The target was a nuclease-related domain-containing protein from Streptomyces, and the sequence used may represent a single domain of it.

Target sequence: MKAHTRRADAQAAACDAGAVGEARTAALLAPLEAAGWKVLHDRRIPGARRANADHIVVTPAARVYVVDSKLWSAKWTVHAEGGRLTHGDAARGGDRSRSVRSLLFETQLVERALEWPVQPLMVIHNAPVAGGRFVVEGIPVMPAHMLVQALVLNDGVRDPRAVLLGERAERVLPPYR

Starting sequence of the 76-residue minibinder: MTKEEKKRNVEETVESGDLGKVDLMMKVTREAAADIPRYSKLLKAIEKQLAKAAKEGDKEIWIGMLLAVLEIIEMS

This is the structural model for those sequences.
Amino acid sequence: MKAHTRRADAQAAACDAGAVGEARTAALLAPLEAAGWKVLHDRRIPGARRANADHIVVTPAARVYVVDSKLWSAKWTVHAEGGRLTHGDAARGGDRSRSVRSLLFETQLVERALEWPVQPLMVIHNAPVAGGRFVVEGIPVMPAHMLVQALVLNDGVRDPRAVLLGERAERVLPPYR
Amino acid sequence: MTKEEKKRNVEETVESGDLGKVDLMMKVTREAAADIPRYSKLLKAIEKQLAKAAKEGDKEIWIGMLLAVLEIIEMS
Repeated sequence: MKAHTRRADAQAAACDAGAVGEARTAALLAPLEAAGWKVLHDRRIPGARRANADHIVVTPAARVYVVDSKLWSAKWTVHAEGGRLTHGDAARGGDRSRSVRSLLFETQLVERALEWPVQPLMVIHNAPVAGGRFVVEGIPVMPAHMLVQALVLNDGVRDPRAVLLGERAERVLPPYR
Repeated sequence: MTKEEKKRNVEETVESGDLGKVDLMMKVTREAAADIPRYSKLLKAIEKQLAKAAKEGDKEIWIGMLLAVLEIIEMS
């Protein structure tokens, strides 16, 4: 056996879950893209050697979001425990503070690259989200099905800078592959 | 209708598979947003994604699209 094989199988399953979550978020965003919103998927971030941005959204009002996708077990609720992002119980391995730190860092680098304010968002597939949505360290955390509603709600008056900003985003955040 | 009642209504529509109710919602929304070109294009794209989600049984996409439709109605 097979400890090596089981570890390899677990690692492959974790990679598949990440890809599934990203694909599902992309499917949610597809109508916005079809309607002319700039939506970028799986982008390299200047200054980050091993990280990418799952999704970048530039709205017609020239708002920019980095959307991070998480597909987590439905067995446990996503919530804030002592101000920390937690899936289930932090004492039992549920602490997800690293995901928050990574997203904040990636957002800062995207802001630098775009020379424009960027709002991080975290969307949760599968796992329930306490209170329907909550905020941790300035990051709204919500069930993935609320994403497009939230983006539409927060989009304001069309800003002609949005087109050039979307072109800049595409140029300075190249595809990861 | 409260925000929670709207969400529950959306979830019930998806669980029951009531495509006629979805079609009516889309018609009402297109009529309410007819003079707002940015929403007209978005609603067409949502309608296509709803049809795909219904065909594939993808409840998350379906709920997400219907919640977006309700938001557009509120903003119109």

The site was a largely helical surface with a hydrophobic centre, formed by target Ala27, Leu28, Pro31, Leu32 and Ala35 together with Val148, Val152 and Leu153. The target's polar groups there included Arg24, His125, His145, Gln149 and a loop carrying Asp155, Gly156 and Arg158. The binder met this surface mainly through its third and fourth helices.

All structures and binding outcomes described here were computed by a model, and none was measured. Each trial edited the parent sequence, meaning the best design up to that point, and was judged against it.

## Trial 1: Glu60Asp

Glu60Asp, in binder helix 4, gave a far poorer predicted binder. The glutamate had lain against target Arg24 and His125, forming a salt bridge with the first and a hydrogen bond with the second. Aspartate retained only the salt bridge, and binder Ile61 lost its contact with target Ala27. Aspartate has the same charge but is one methylene shorter, so reach was probably what mattered. The edit was dropped.

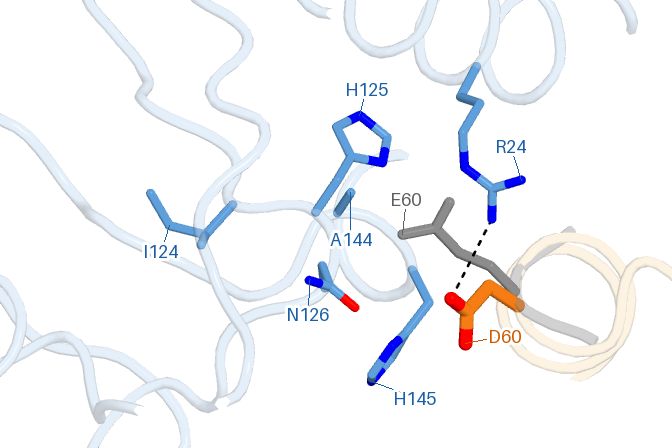
Glu60Asp near target Arg24 and His125, with the old side chain in gray, the new one in orange and target residues in blue. Throughout, dashed lines are the polar contacts of just the one model drawn; the discussion ignores those that don't recur across predictions.

## Trial 2: Gln49Met

With Gln49Met in helix 3, the design was superior by the score. Glutamine had rested on target Pro31 and hydrogen-bonded to the backbone of target Ala27. Methionine gave up that bond but stayed against the proline. A flexible nonpolar chain may have suited this hydrophobic surface better than an amide, which is costly to remove from water. The variant became the parent sequence.

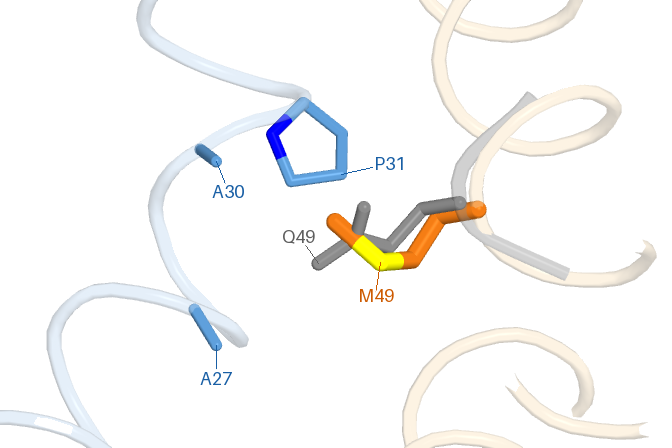
Gln49Met beside target Ala27, Ala30 and Pro31.

## Trial 3: Lys7Arg and Ile72Gln

Lys7Arg and Ile72Gln together made the design much less likely to bind, by the model. Binder Lys7, in helix 1, had only grazed target His145, as had binder Ile72, in helix 4, with target Val152. The variant could not be placed reliably, so its contacts were unknown. A polar glutamine beside valine may have been unfavorable, but neither edit was tested alone. Both were discarded.

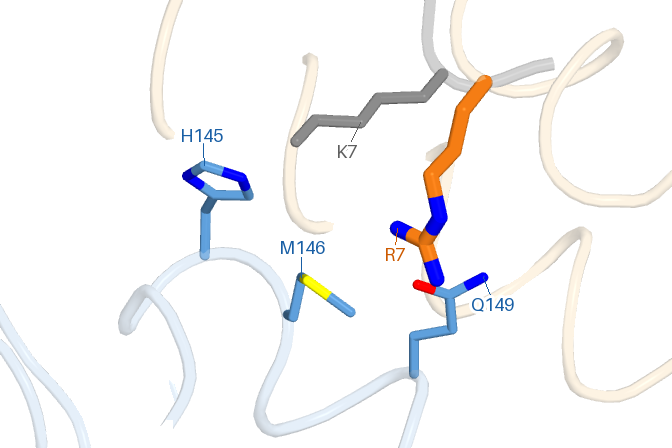
Lys7Arg near target His145, Met146 and Gln149, with the variant overlaid on the earlier design's pose.

## Trial 4: Lys41Val and Glu71Asp

The variant carrying Lys41Val and Glu71Asp was expected to be a much weaker binder. In the parent sequence, Lys41 of helix 3 touched target Ala35, while Glu71 of helix 4 stretched across target Gln149, Val152 and Leu153. No dependable bound arrangement emerged after the edits. Both replacements are shorter and less favorable in helices, so either could have contributed, and neither was kept.

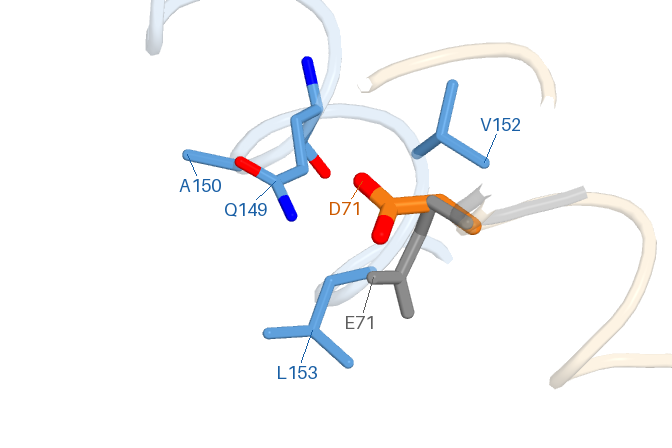
Glu71Asp near target Gln149, Val152 and Leu153, superimposed on the earlier design's pose.

## Trial 5: Glu60Asp

Glu60Asp, now made in the parent sequence containing Met49, was again far inferior by the score. The salt bridge to target Arg24 survived, but packing against Arg24 and His125 disappeared, along with the hydrogen bond to His125. No contact was lost elsewhere this time, which strengthened the inference that glutamate's length was important. Glu60 stayed.

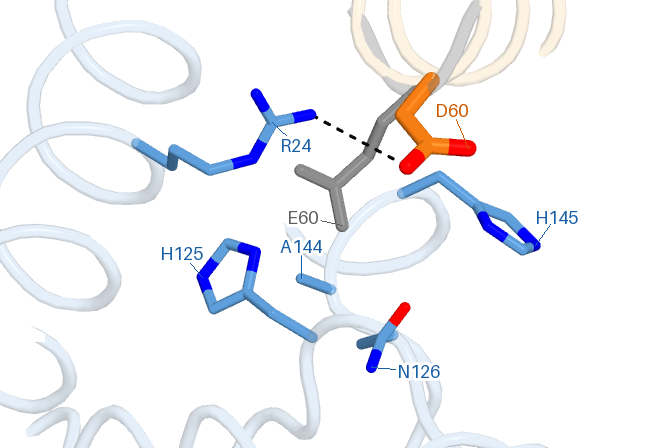
Glu60Asp with target Arg24, His125 and His145.

## Trial 6: Ala68Leu

Ala68Leu, in helix 4, left the design far less likely to bind, by the model. The alanine methyl group had sat against target Val148, whereas the leucine variant had no well-defined position on the target. Where helices approach closely, even a hydrophobic side chain can wedge them apart, and leucine was probably too large. Alanine was retained.

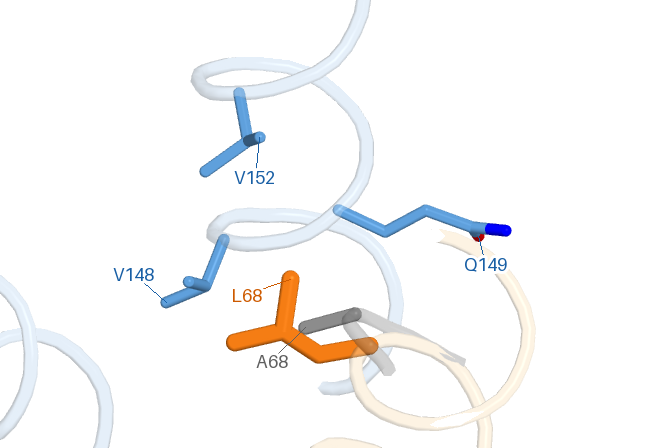
Ala68Leu facing target Val148, Gln149 and Val152.

## Trial 7: Lys52Ala and Met65Ala

Combining Lys52Ala in helix 3 with Met65Ala in helix 4 produced a much poorer predicted binder. Lys52 had made no consistent contact with the target, but Met65 had covered target Leu28 and Pro31. The new complex was too uncertain to interpret. Loss of methionine's hydrophobic packing was a plausible cause, although an indirect role for Lys52 could not be excluded. The pair was set aside.

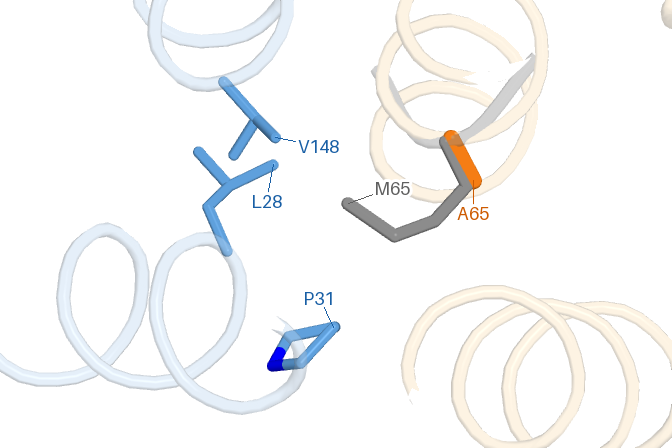
Met65Ala near target Leu28, Pro31 and Val148, overlaid on the earlier design's pose.

## Trial 8: Ala68Ile

Ala68Ile was far inferior by the score. In place of alanine's contact with target Val148, the model offered no trustworthy arrangement of the two proteins. Isoleucine is as large as leucine but branches nearer the backbone. That both fared badly suggested a limit on volume here, and the parent sequence kept Ala68.

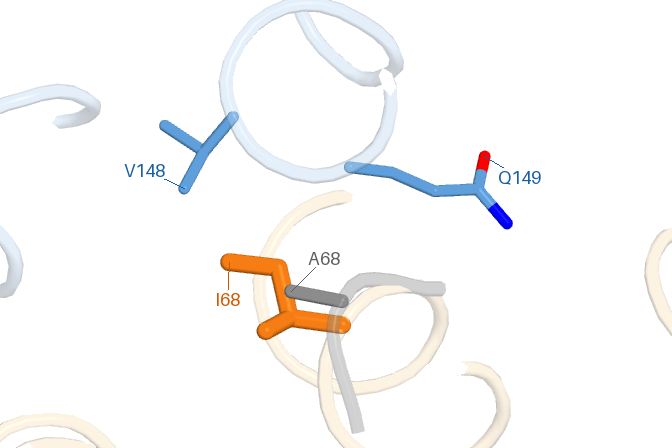
Ala68Ile beside target Val148 and Gln149.

## Trial 9: Glu71Phe

After Glu71Phe, the design was expected to bind much more weakly. Phenylalanine preserved glutamate's contacts with target Gln149 and Leu153 but lost the one with Val152, and binder Ala68 came away from target Val148. The rigid ring may have disturbed the seating of helix 4, despite having hydrophobic neighbors. The edit was not carried forward.

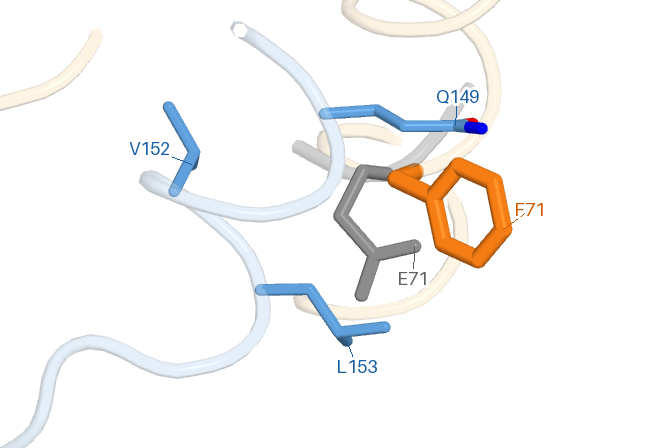
Glu71Phe with target Gln149, Val152 and Leu153.

## Trial 10: Leu42Tyr and Ile72Asn

Leu42Tyr with Ile72Asn yielded a far poorer predicted binder. Leu42, in helix 3, had nestled among target Pro31, Leu32 and Ala35, while Ile72 had lightly touched target Val152. The model could not settle on a placement for the variant. Tyrosine might have crowded a nonpolar patch, and asparagine was another polar replacement for Ile72, but their effects could not be separated. Both were dropped.

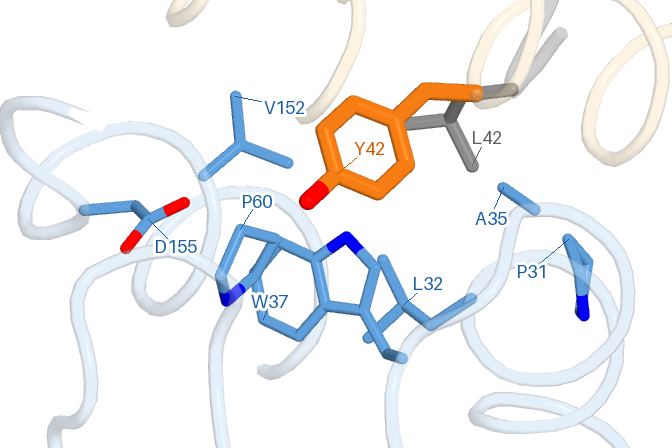
Leu42Tyr near target Pro31, Leu32 and Ala35, superimposed on the earlier design's pose.

## Trial 11: Gly64Ser

Gly64Ser, in helix 4, was inferior by the score. Glycine had made only marginal contact with target Leu28 and His145. Serine pressed against His145 and hydrogen-bonded to its backbone, but binder Ile61 and Met65 both lost contact with target Leu28. The added bond apparently did not repay the loss of neighboring hydrophobic packing, so glycine remained.

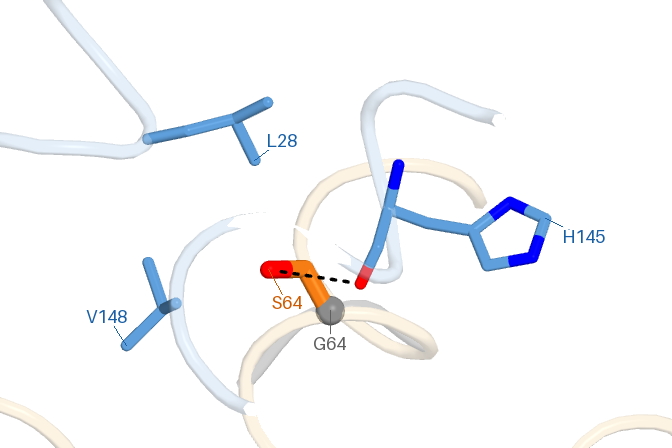
Gly64Ser among target Leu28, His145 and Val148.

## Trial 12: Lys41Glu

Lys41Glu left predicted binding about the same. Lysine had lain against target Ala35, which glutamate only brushed. Tolerance of both a reversed charge and a looser contact suggested that this position contributed little. The parent sequence was unchanged.

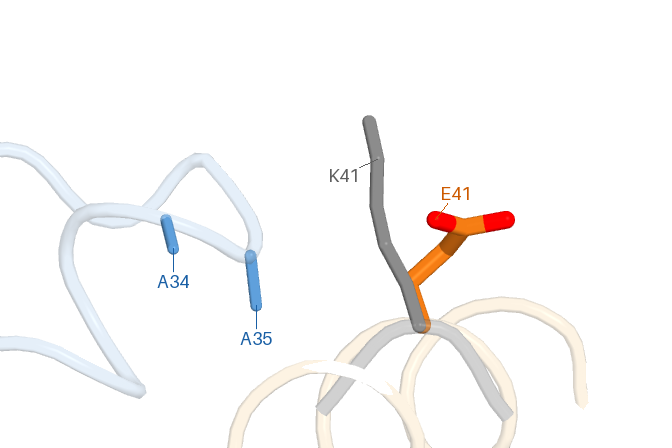
Lys41Glu beside target Ala34 and Ala35.

## Trial 13: Ile61Trp

With Ile61Trp in helix 4, the design was much less likely to bind, by the model. Isoleucine had fitted against target Ala27 and Leu28, but no reliable complex was obtained with tryptophan. Its broad indole ring probably exceeded the available space, and the edit was rejected.

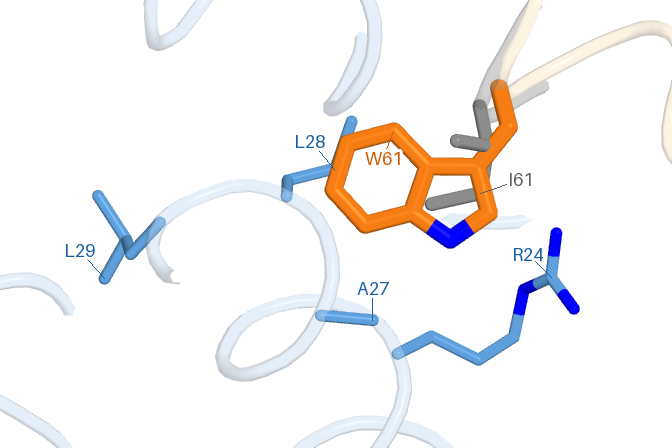
Ile61Trp near target Arg24, Ala27 and Leu28, overlaid on the earlier design's pose.

## Trial 14: Lys7Glu and Glu71Gln

Lys7Glu and Glu71Gln together gave a better predicted binder. Binder position 7 exchanged a glancing contact with target His145 for one with Met146. Gln71 lay across target Gln149, Val152 and Leu153, just as glutamate had. A neutral amide of similar shape may have been easier to bury against these uncharged residues, though the charge reversal at position 7 could also have helped. Both edits entered the parent sequence.

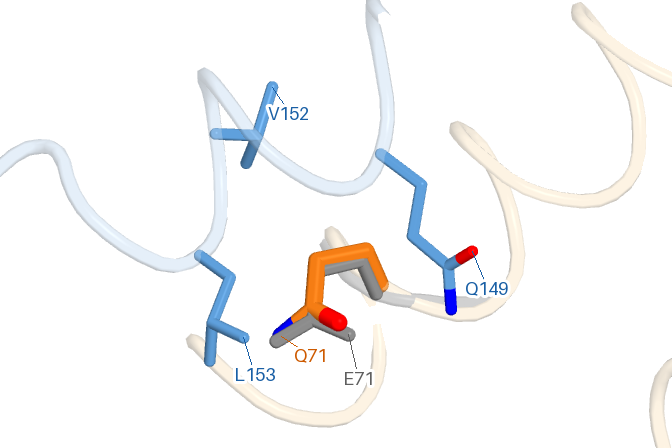
Glu71Gln facing target Gln149, Val152 and Leu153.

## Trial 15: Lys3Phe and Ala68Ile

The combination of Lys3Phe and Ala68Ile was far inferior by the score. Lys3, in helix 1, had skimmed target Gln149 and Leu153, whereas phenylalanine settled against Met146 and Gln149. Ile68 kept alanine's contact with target Val148 and added Gln149. Elsewhere, however, binder Arg38 lost a salt bridge to target Asp155, and binder Leu42 lost contact with target Leu32. Since Ala68Ile had fared badly alone, it was the likelier cause, perhaps by shifting the binder. Neither edit was kept.

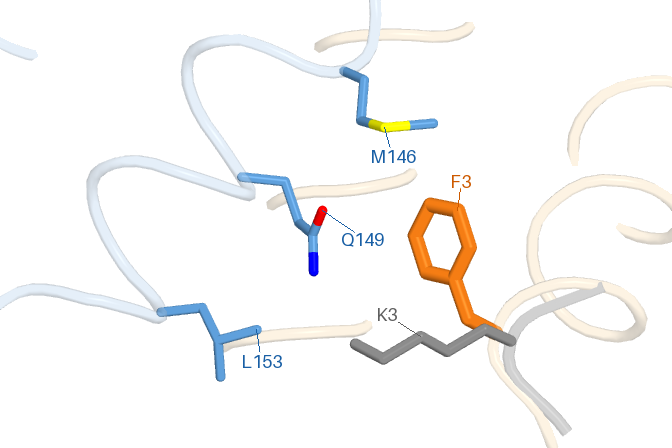
Lys3Phe with target Met146, Gln149 and Leu153.

## Trial 16: Lys3Tyr and Ile46Trp

Lys3Tyr paired with Ile46Trp was expected to give a much weaker binder. In this parent sequence, Lys3 made only faint contact with target Gln149 and Leu153, as did Ile46 of helix 3 with target Pro31. The variant's position on the target was unresolved. Tryptophan may have crowded the interface or the binder's own core, but the contacts did not establish a cause. Both edits were discarded.

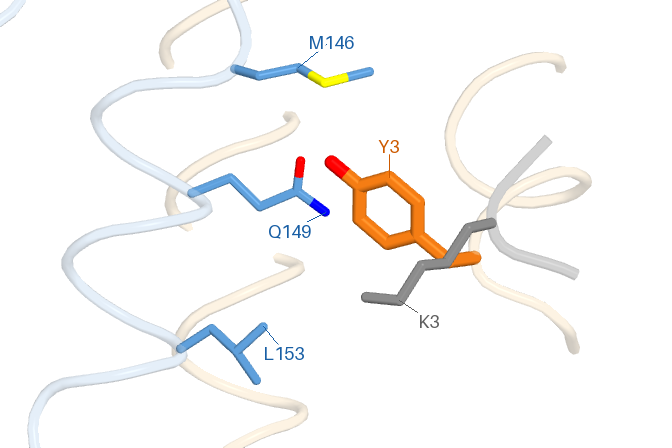
Lys3Tyr near target Met146, Gln149 and Leu153, superimposed on the earlier design's pose.

## Trial 17: Leu19Phe

Leu19Phe, in a binder loop, made the design more likely to bind, by the model. Neither side chain touched the target consistently, so local contacts did not explain the result. Elsewhere, binder Arg38 gained hydrogen bonds to the backbone of target Asp155 and Gly156, and binder Tyr39 came to rest on target Val152. An indirect adjustment of the binder's fold was one possible reason. Phe19 joined the parent sequence.

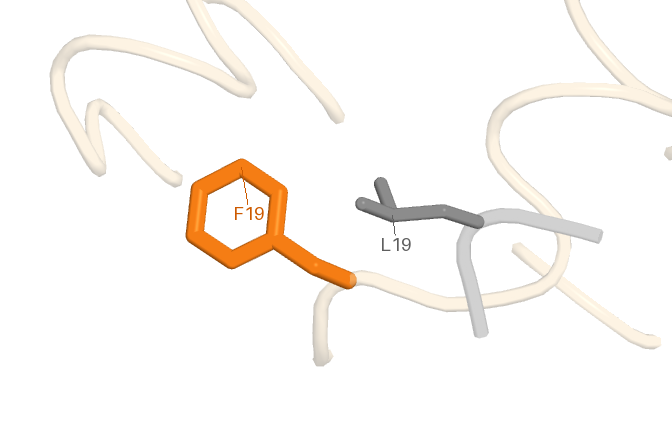
Leu19Phe, with the old binder overlaid on the new pose and no target residue near enough to be drawn.

## Trial 18: Met49Leu

Met49Leu was roughly level with the parent sequence by the score. Leucine maintained methionine's contact with target Pro31. Binder Met65 moved from target Pro31 to Val148, while binder Ile61 and Leu67 lost their contacts with target Ala27 and His145, respectively. Either nonpolar side chain seemed adequate at position 49, and methionine was retained.

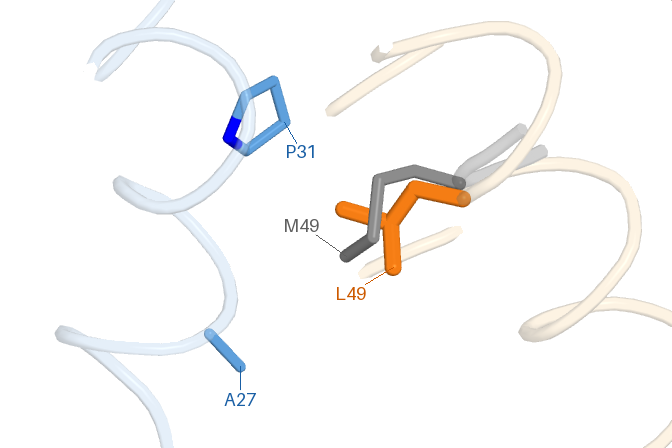
Met49Leu beside target Ala27 and Pro31.

## The resulting design

The best design carried Lys7Glu, Leu19Phe, Gln49Met and Glu71Gln. It was a far better predicted binder than the starting sequence, and its interface was modelled with confidence.

Final sequence: MTKEEKERNVEETVESGDFGKVDLMMKVTREAAADIPRYSKLLKAIEKMLAKAAKEGDKEIWIGMLLAVLQIIEMS

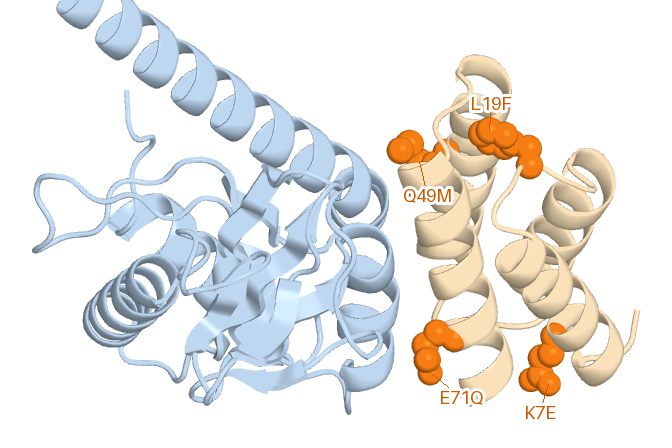
The whole final complex, with the target in pale blue, the binder in pale orange and side chains that differ from the start as orange spheres.

The predictions favored a closely fitted aliphatic centre. Binder Leu42, Ala45, Met49, Ile61 and Met65 covered the target helix around Leu28 and Pro31, with leucine also serving at position 49. Binder Ile63, Leu67, Ile72 and Met75 lined the target stretch from His145 to Val152. Small residues were preferred at binder Gly64 and Ala68, probably because they allowed a close approach.

Around this centre, the favored design used long polar side chains. Binder Glu60 reached both target Arg24 and His125, binder Asp58 also paired with Arg24, and binder Arg38 and Tyr39 engaged the target loop at Asp155. Binder Gln71 was favored in company with Glu7, as was Phe19 away from the interface.

The predictions argued against shortening binder Glu60, enlarging Gly64 or Ala68, and placing a bulky aromatic ring at position 61 or 71. On the less certain evidence of paired edits, they also discouraged trimming Met65, making position 72 polar, and putting large rings at position 42 or 46.